# Mutating a minibinder against a Lactobacillales DNA methylase

A tyrosine on one helix of the target, a DNA methylase from Lactobacillales, offers a binder both an aromatic surface and a hydrogen bond. An 81-residue minibinder covers it and the surrounding site with two strands and two helices. All structures and binding effects here are computed predictions, with no experimental measurement behind them.

Target sequence: MDLVRQHRLSSKREATNELAVTPWKFGFYHELAELSIIVPRVSSESRTYVPMGFIEDDTIVSDSAMVIYNAPIWLLGILESKMHMVWLRSIGGKLKTDYRYSAGLVYNTFPIPELSESRKSMLEEAVFEMLDVREEEGGTFAELYGGANKPMNERLRQAHEKIDGIVERAYQQKPFESDEERLSVLLNLYKEMTEKEVK

Starting binder: QVTPYRSVPVSIGGFTWWLLYEYSEEDEGLTEEELKRKALEQLEEEKEEIEEEIESGNDSPQTLLQLYILLLVIERLIASI

The two are predicted to dock like this:
């Protein structure tokens, strides 16, 4: 990551703080529109994590990507977590007729835990650390995130595991032992939701 | 070519669903409840697409099972909003 990108991320932190002071006025979104999450609609099934990131609002993106406007930094941590990856692979990845289905279907059905301000701050720092690792290690996403025949970059894997640790504690206290357990917790939220409504 | 998405939160039982809707300038004046309705319309459209895919007869038994699970998930979410 070059010095310009690092400076912009620092400036965005200041803009985020300013928005927290005046939350009722989304008129500040012209400044915050510099920070949007890009999510690829197509990704390799062999990767543990789908590489997502921030872009500026005037960046030209292909129509094979989804852009989430005015996204907070901690939200990238949630979307890059194993909790979200297991949901994507279970709900979205199996609907494949051509690898081009709506990420909105996966995103819209994903339960995001309510986070304390302290946990949001920890998650944001972990996300910045992960983004810094991407920049420092360099190379393409294919080189960093690996695939069937190549392991994920070790520093990057460790940065993602730190994000996972923070996110997973918001879903349950004990560590997850498998992706099957992660999916089970997410599906059980839907079971409990319906039972409460019926009652 | 690029669709700008905004989210409206729906909180249930300590969790939040951030429902995407296609943003336009007309949405600046909408209340949170009106934005939820807009997001619900998009969820209903997604549900209809799933139902059409199931009815197409073009999917394997394994894919059909996954489509039914997704249909159940989306129906429960719509019913809870």
């Amino acid at each position: 990551m070059d010095l310009v990108r690092q400076h912009r991320l620092s400036s965005k932190r200041e803009a985020t703080n300013e928005l927290a002071v005046t939350p009722w006025k989304f008129g500040f979104y012209h400044e915050l529109a510099e920070l949007s999450i890009i999510v690829p609609r197509v990704s390799s099934e062999s990767r543990t994590y789908v590489p997502m990131g921030f872009i500026e609002d005037d960046t030209i993106v292909s129509d094979s990507a989804m852009v989430i406007y005015n996204a907070p930094i901690w939200l990238l941590g949630i979307l890059e977590s194993k909790m979200h990856m297991v949901w994507l692979r279970s709900i979205g990845g199996k609907l494949k007729t051509d690898y081009r289905y709506s990420a909105g279907l996966v995103y819209n059905t994903f339960p995001i835990p309510e986070l304390s301000e302290s946990r949001k701050s920890m998650l944001e720092e972990a996300v910045f650390e992960m983004l810094d690792v991407r920049e420092e290690e360099g190379g393409t996403f294919a080189e960093l995130y690996g695939g069937a025949n190549k392991p994920m970059n070790e520093r990057l894997r460790q940065a993602h595991e730190k994000i996972d640790g923070i996110v997973e504690r918001a879903y349950q206290q004990k560590p997850f032992e498998s992706d099957e357990e992660r999916l089970s917790v997410l599906l059980n939220l839907y079971k409990e939701m319906t039972e409460k409504e019926v009652k | 070519q690029v669709t700008p998405y905004r989210s409206v939160p729906v909180s249930i039982g300590g969790f939040t669903w951030w429902l995407l809707y296609e943003y336009s300038e007309e949405d600046e004046g909408l209340t949170e409840e009106e934005l939820k309705r807009k997001a619900l319309e998009q969820l209903e459209e997604e549900k209809e697409e799933i139902e059409e895919e199931i009815e197409s007869g073009n999917d394997s038994p394994q894919t059909l099972l996954q489509l039914y699970i997704l249909l159940l998930v989306i129906e429960r979410l719509i019913a809870s909003i």

That tyrosine is target Tyr190, met by binder Trp17, Val73 and Arg76. The binder's first strand pairs with the target backbone at Val67 and Tyr69, while its second runs along target Tyr107 to Pro113. Each variant mutates the running best binder and is compared with it.

## Serine 7 to glutamine

What serine 7 to glutamine produces is tighter predicted binding. On the first strand, serine has no stable target contact, whereas glutamine hydrogen bonds to target Tyr107, probably thanks to its longer reach. Binder Leu20 loses contact with target Met66, but the variant becomes the running best.

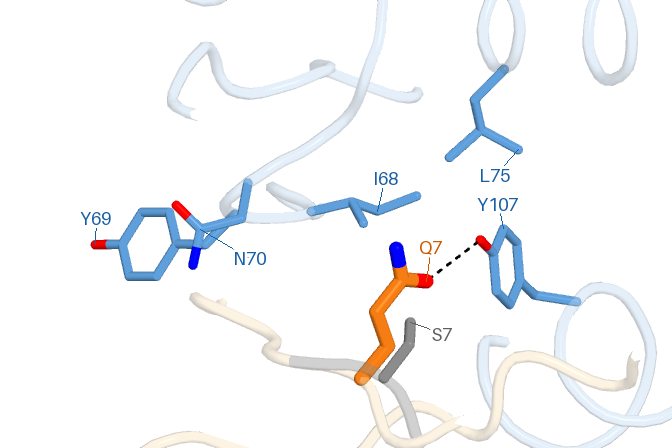
Serine 7 (old side chain, gray) to glutamine (new, orange), with target Ile68, Tyr69 and Tyr107 in blue. In every panel, a dashed line is a polar contact in that particular model; some don't hold up in repeat predictions, and the text doesn't count them.

## Isoleucine 12 to phenylalanine

If isoleucine 12 is changed to phenylalanine, the binder is predicted to bind worse. This first-strand residue goes from grazing target Met193 to packing against it. Binder Ser11 and Thr16 gain hydrogen bonds to target Glu114, but binder Thr3 loses backbone pairing with target Ala65 and Val67, which may outweigh the gains. The mutation is set aside.

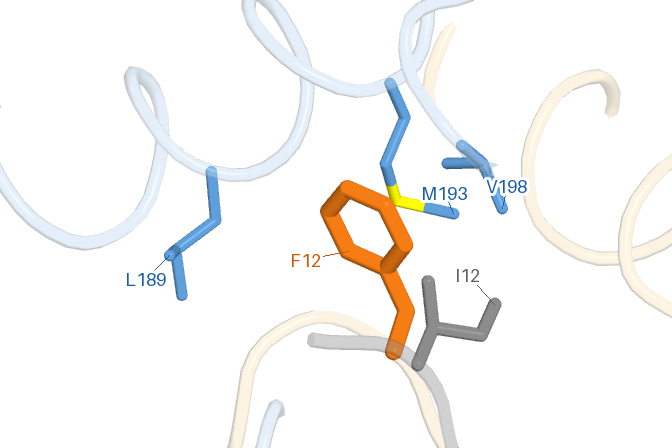
Isoleucine 12 to phenylalanine, with target Leu189, Met193 and Val198.

## Isoleucine 12 to phenylalanine, serine 56 to glutamate

With isoleucine 12 to phenylalanine and serine 56 to glutamate, predicted binding weakens sharply. The ring again meets target Met193, while position 56 on the first helix has no lasting target contact either way. Glutamate appears to deepen the loss seen with phenylalanine alone, though the contacts do not say why. Neither is kept.

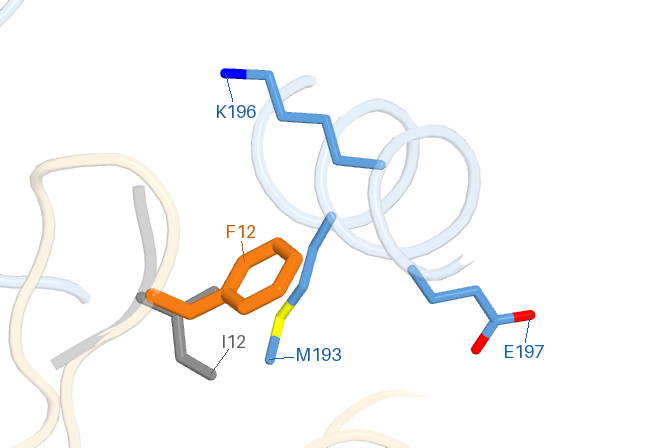
Isoleucine 12 to phenylalanine, with target Met193, Lys196 and Glu197.

## Leucine 20 to isoleucine, glutamate 46 to isoleucine

For leucine 20 to isoleucine with glutamate 46 to isoleucine, the computed binding call is greatly weakened relative to the running best. Position 20, on the second strand, loses target Ile68. Position 46, on the first helix, trades a hydrogen bond to target Ser102 and contact with Leu105 for contact with Asn108, and the binder shifts. Altered branching or the lost polar group could be responsible; both mutations are dropped.

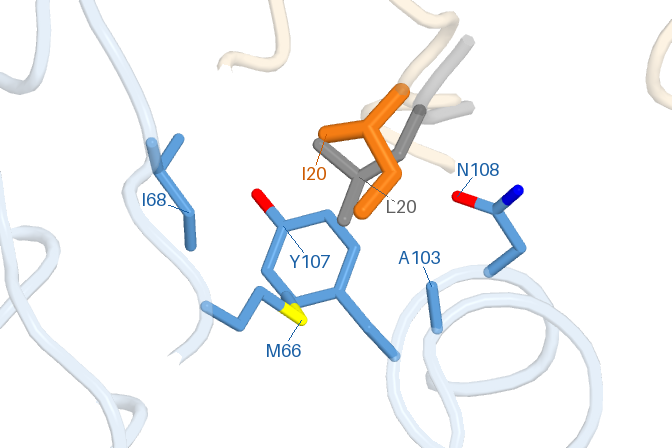
Leucine 20 to isoleucine, with target Ile68, Ala103, Tyr107 and Asn108.

## Glutamine 7 to alanine, leucine 19 to phenylalanine

Glutamine 7 to alanine and leucine 19 to phenylalanine produce much weaker predicted binding. Alanine cannot make glutamine's hydrogen bond to target Tyr107, while the new second-strand ring still rests on target Asn108. Binder Gly14 also loses its backbone bond to target Glu114. The result fits a useful role for glutamine, although the ring's bulk may contribute. The running best stands.

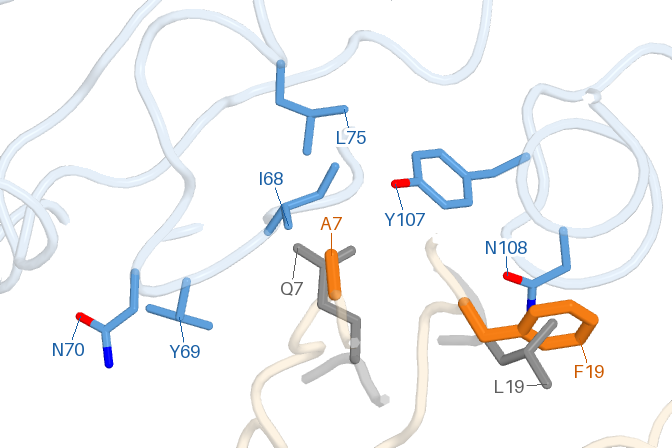
Glutamine 7 to alanine and leucine 19 to phenylalanine, with target Ile68, Tyr107 and Asn108.

## Tyrosine 5 to phenylalanine, leucine 19 to alanine

If tyrosine 5 goes to phenylalanine and leucine 19 to alanine, the binder is expected to bind far worse. Beforehand, binder Tyr5 lies against target Met66 and Ala103, and binder Leu19 against target Asn108. The variant cannot be placed reliably, so the effects of removing the hydroxyl and trimming the leucine are unresolved. It is discarded.

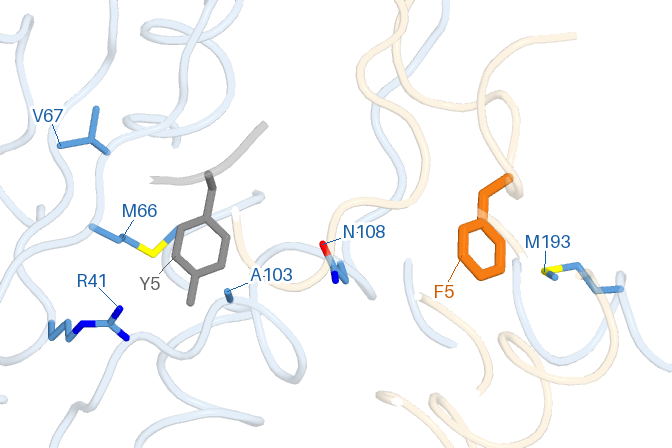
Tyrosine 5 to phenylalanine, with the variant overlaid on the earlier pose near target Met66, Val67 and Ala103.

## Leucine 43 to phenylalanine

With leucine 43 to phenylalanine, modelled binding weakens. Leucine on the first helix only brushes target Gly104 and Asn108, whereas the ring packs against Asn108. A large aromatic may gain little from this polar partner, but the contacts give no clear cause for the loss. Leucine stays.

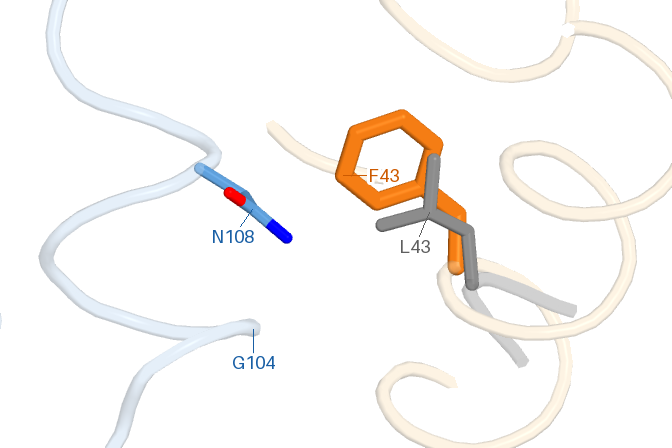
Leucine 43 to phenylalanine, with target Gly104 and Asn108.

## Leucine 19 to methionine, glutamate 53 to arginine

For leucine 19 to methionine with glutamate 53 to arginine, the predicted binding call is essentially unchanged. Flexible methionine preserves the packing against target Asn108. On the first helix, position 53 gives up only a glancing contact with target Leu95, perhaps too peripheral for the charge reversal to matter. Neither is carried forward.

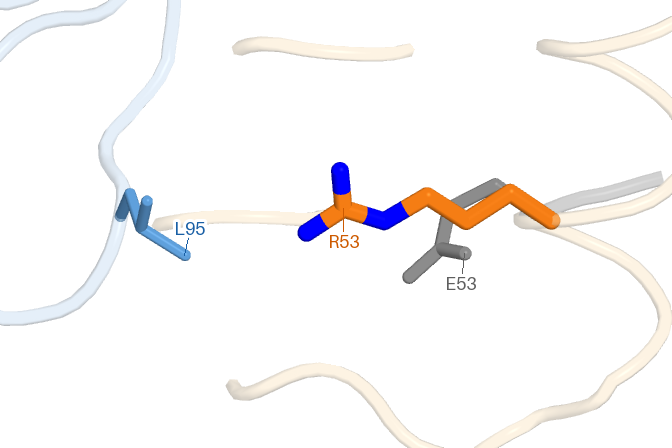
Glutamate 53 to arginine, with target Leu95.

## Valine 2 to aspartate, serine 80 to glutamate

What valine 2 to aspartate and serine 80 to glutamate produce is far weaker predicted binding. Aspartate sets a charge against hydrophobic target Val61 and Val67, plausibly at a cost in shedding water, and binder Thr3 loses its backbone bond to target Ala65. Position 80, on the second helix, loses a faint contact with target Met193. The pair is dropped.

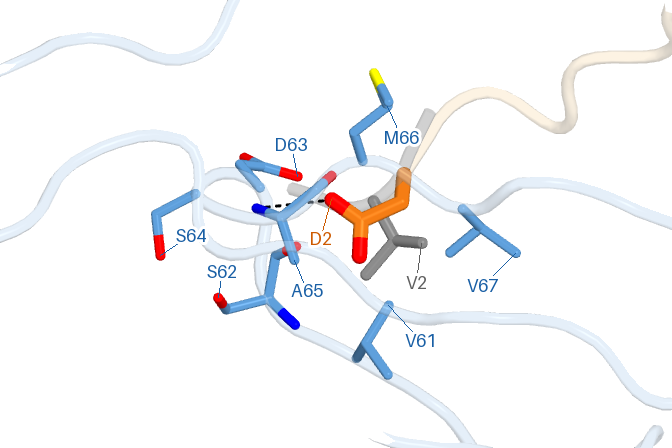
Valine 2 to aspartate, with target Val61, Ala65 and Val67.

## Leucine 67 to phenylalanine, arginine 76 to histidine

If leucine 67 goes to phenylalanine and arginine 76 to histidine, the binder is predicted to bind about equally well. On the second helix, position 67 loses target Leu95, while histidine keeps a hydrogen bond to target Thr194 and packs against Tyr190. The binder shifts, its Phe15 trading target Pro111 and Ile112 for Met193. Gains and losses seem to cancel, and the running best stands.

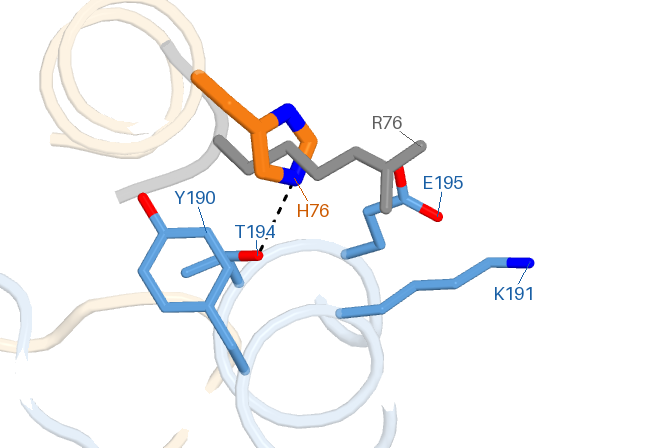
Arginine 76 to histidine, with target Tyr190 and Thr194.

## Aspartate 27 to threonine, leucine 70 to isoleucine

With aspartate 27 to threonine and leucine 70 to isoleucine, predicted binding improves. Loop position 27 has no stable target contact in either form. Position 70, on the second helix, keeps target Ile91 but loses Leu105, and binder Arg76 releases target Thr194. These losses do not explain the gain, and neither mutation can be credited alone. Both enter the running best.

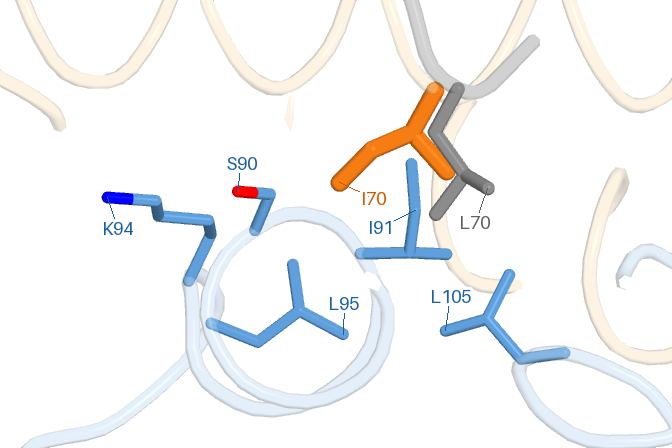
Leucine 70 to isoleucine, with target Ile91, Leu95 and Leu105.

## Isoleucine 12 to phenylalanine, leucine 71 to isoleucine

For isoleucine 12 to phenylalanine with leucine 71 to isoleucine, the computed binding call is improved relative to the running best. Where isoleucine grazed target Met193, the ring now lies against Glu192, Met193 and Lys196. Position 71, on the second helix, has no steady target contact, but binder Gln62 gains hydrogen bonds to the backbone of target Ser90 and Gly92.

Since phenylalanine fares poorly in the earlier variants, its value seems to depend on the rest of the binder, perhaps on how this helix sits. Both mutations are kept.

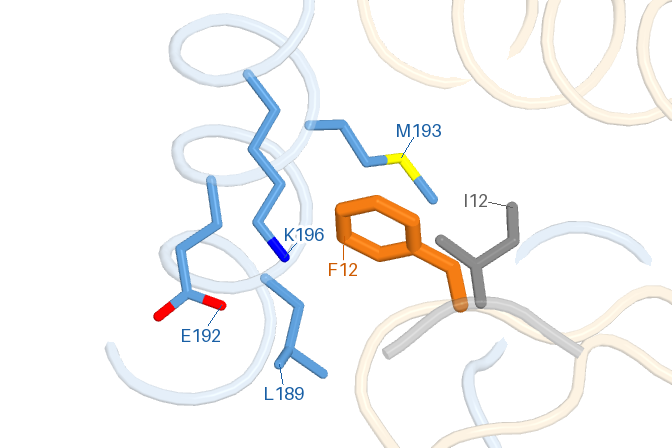
Isoleucine 12 to phenylalanine, with target Glu192, Met193 and Lys196.

## Arginine 6 to leucine, isoleucine 69 to tryptophan

Arginine 6 to leucine and isoleucine 69 to tryptophan produce much weaker modelled binding. First-strand position 6 still touches target Tyr69. On the second helix, tryptophan keeps target Trp87 and Tyr190 but exchanges Thr109 for Leu187, and binder Leu65 loses target Ile91. The indole may crowd this patch, though removing arginine could also matter. Neither is kept.

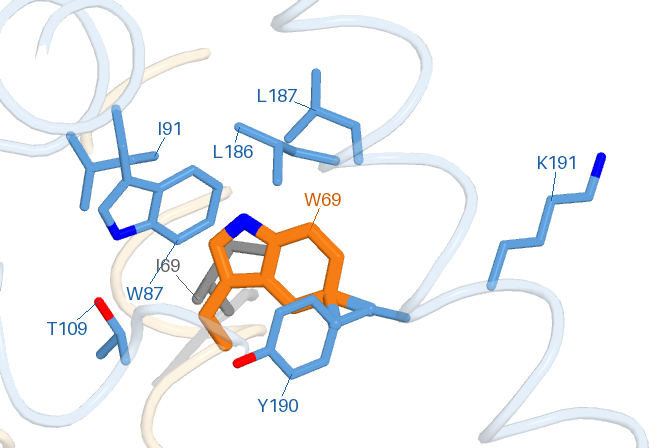
Isoleucine 69 to tryptophan, with target Trp87, Thr109, Leu187 and Tyr190.

## Glutamine 1 to arginine, arginine 76 to leucine

If glutamine 1 goes to arginine and arginine 76 to leucine, the binder is expected to bind far worse. Its first residue loses backbone bonds to target Asp63 and Ala65, and binder Thr3 also releases Ala65. Position 76 moves from skimming target Met193 to packing against Tyr190. A frayed strand end is a plausible cause, and the variant is discarded.

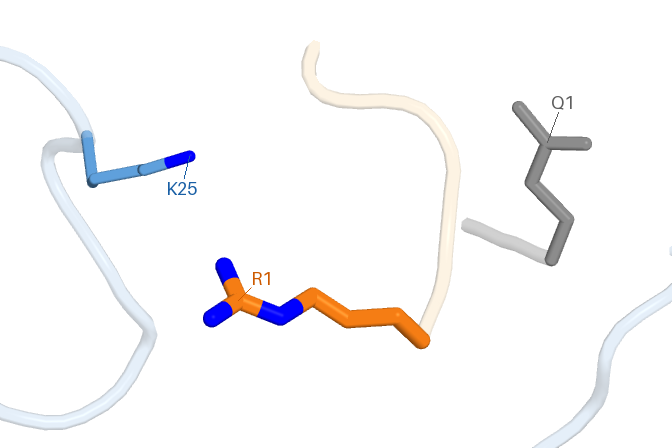
Glutamine 1 to arginine, with the old binder overlaid on the new pose near target Lys25.

## Arginine 6 to lysine, glutamate 46 to methionine

With arginine 6 to lysine and glutamate 46 to methionine, predicted binding weakens greatly. Lysine retains the charge and the contact with target Tyr69, while position 46 moves from target Gly104 to Leu105. Binder Leu43 loses target Asn108. Both hydrophobic replacements at 46 accompany large losses, but so do both replacements at 6, leaving the cause open. The running best stands.

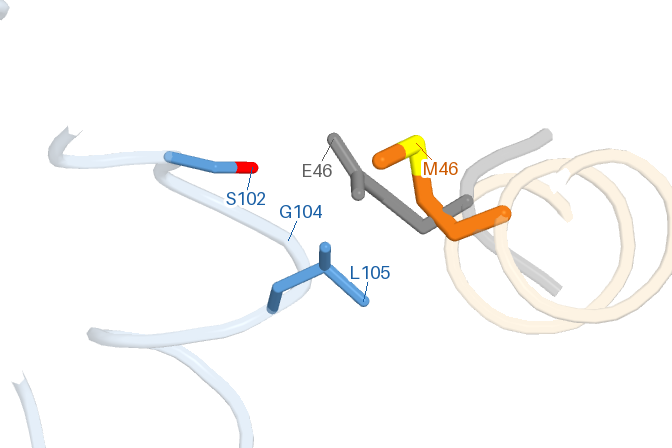
Glutamate 46 to methionine, with target Ser102, Gly104 and Leu105.

## Leucine 20 to tyrosine, glutamate 49 to aspartate

For leucine 20 to tyrosine with glutamate 49 to aspartate, the predicted binding call is sharply weakened. Tyrosine keeps the backbone hydrogen bond to target Asn108 but loses leucine's packing against Ile68 and Tyr107. On the first helix, position 49 loses its salt bridge to target Arg100, probably because aspartate is one carbon shorter. Either loss could matter, and both mutations are dropped.

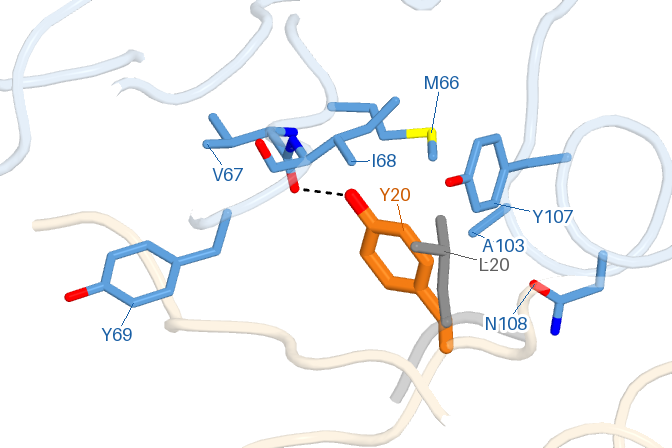
Leucine 20 to tyrosine, with target Ile68, Ala103, Tyr107 and Asn108.

## Threonine 3 to isoleucine, leucine 19 to isoleucine

What threonine 3 to isoleucine and leucine 19 to isoleucine produce is roughly unaltered predicted binding. Position 3 swaps its hydrogen bond to target Arg41 for packing and keeps its backbone pairing, while position 19 still meets target Asn108. Isoleucine suits strands, which may explain the tolerance. Neither is carried forward.

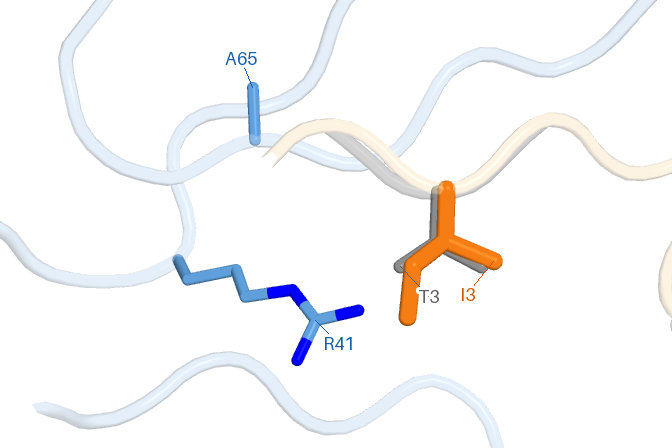
Threonine 3 to isoleucine, with target Arg41 and Ala65.

## Glutamate 75 to leucine, arginine 76 to asparagine

If glutamate 75 goes to leucine and arginine 76 to asparagine, the binder is predicted to bind far worse. Leucine removes a negative charge near target Glu197, and asparagine gains packing against target Tyr190 and a hydrogen bond to Thr194. These apparent benefits may be outweighed further along the second helix, where binder Gln62 loses its bonds to target Ser90 and Gly92. The pair is dropped.

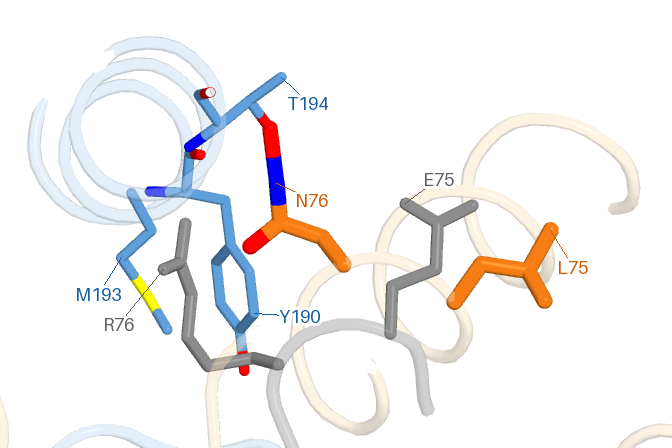
Glutamate 75 to leucine and arginine 76 to asparagine, with the old binder overlaid on the new pose near target Tyr190, Met193 and Thr194.

## The resulting design

The overall best combines serine 7 to glutamine, isoleucine 12 to phenylalanine, aspartate 27 to threonine, leucine 70 to isoleucine and leucine 71 to isoleucine. It is predicted to bind far better than the starting design, with a confidently modelled interface.

Final binder: QVTPYRQVPVSFGGFTWWLLYEYSEETEGLTEEELKRKALEQLEEEKEEIEEEIESGNDSPQTLLQLYIIILVIERLIASI

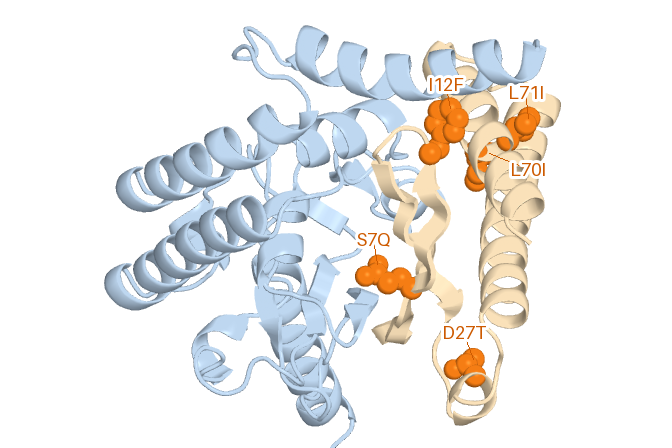
The final complex, with the target pale blue, the binder pale orange and the mutated side chains as orange spheres.

## What this target wants from a binder

The predictions favor intact backbone pairing: binder positions 1, 3 and 5 along target Asp63 to Tyr69, and positions 14 and 16 against target Glu114 and Ile112. Binder Phe15 and Trp17, never mutated here, provide aromatic packing around target Pro111, Leu189 and Tyr190.

The clearest side-chain preference is glutamine at binder position 7, reaching target Tyr107. Paired mutations more tentatively favor a hydrophobic residue at 2, arginine at 6, leucine at 20, glutamates at 46 and 49, and a compact aliphatic at 69. Position 19 tolerates medium-sized hydrophobic residues. Phenylalanine at 12 is favored only alongside the mutations at 27, 70 and 71.

The predictions argue against an aromatic at 43 and, less certainly, at 20 or 69. They also discourage placing a charge against the target's valines, loosening the first strand, or adding a local contact at the expense of hydrogen bonds elsewhere.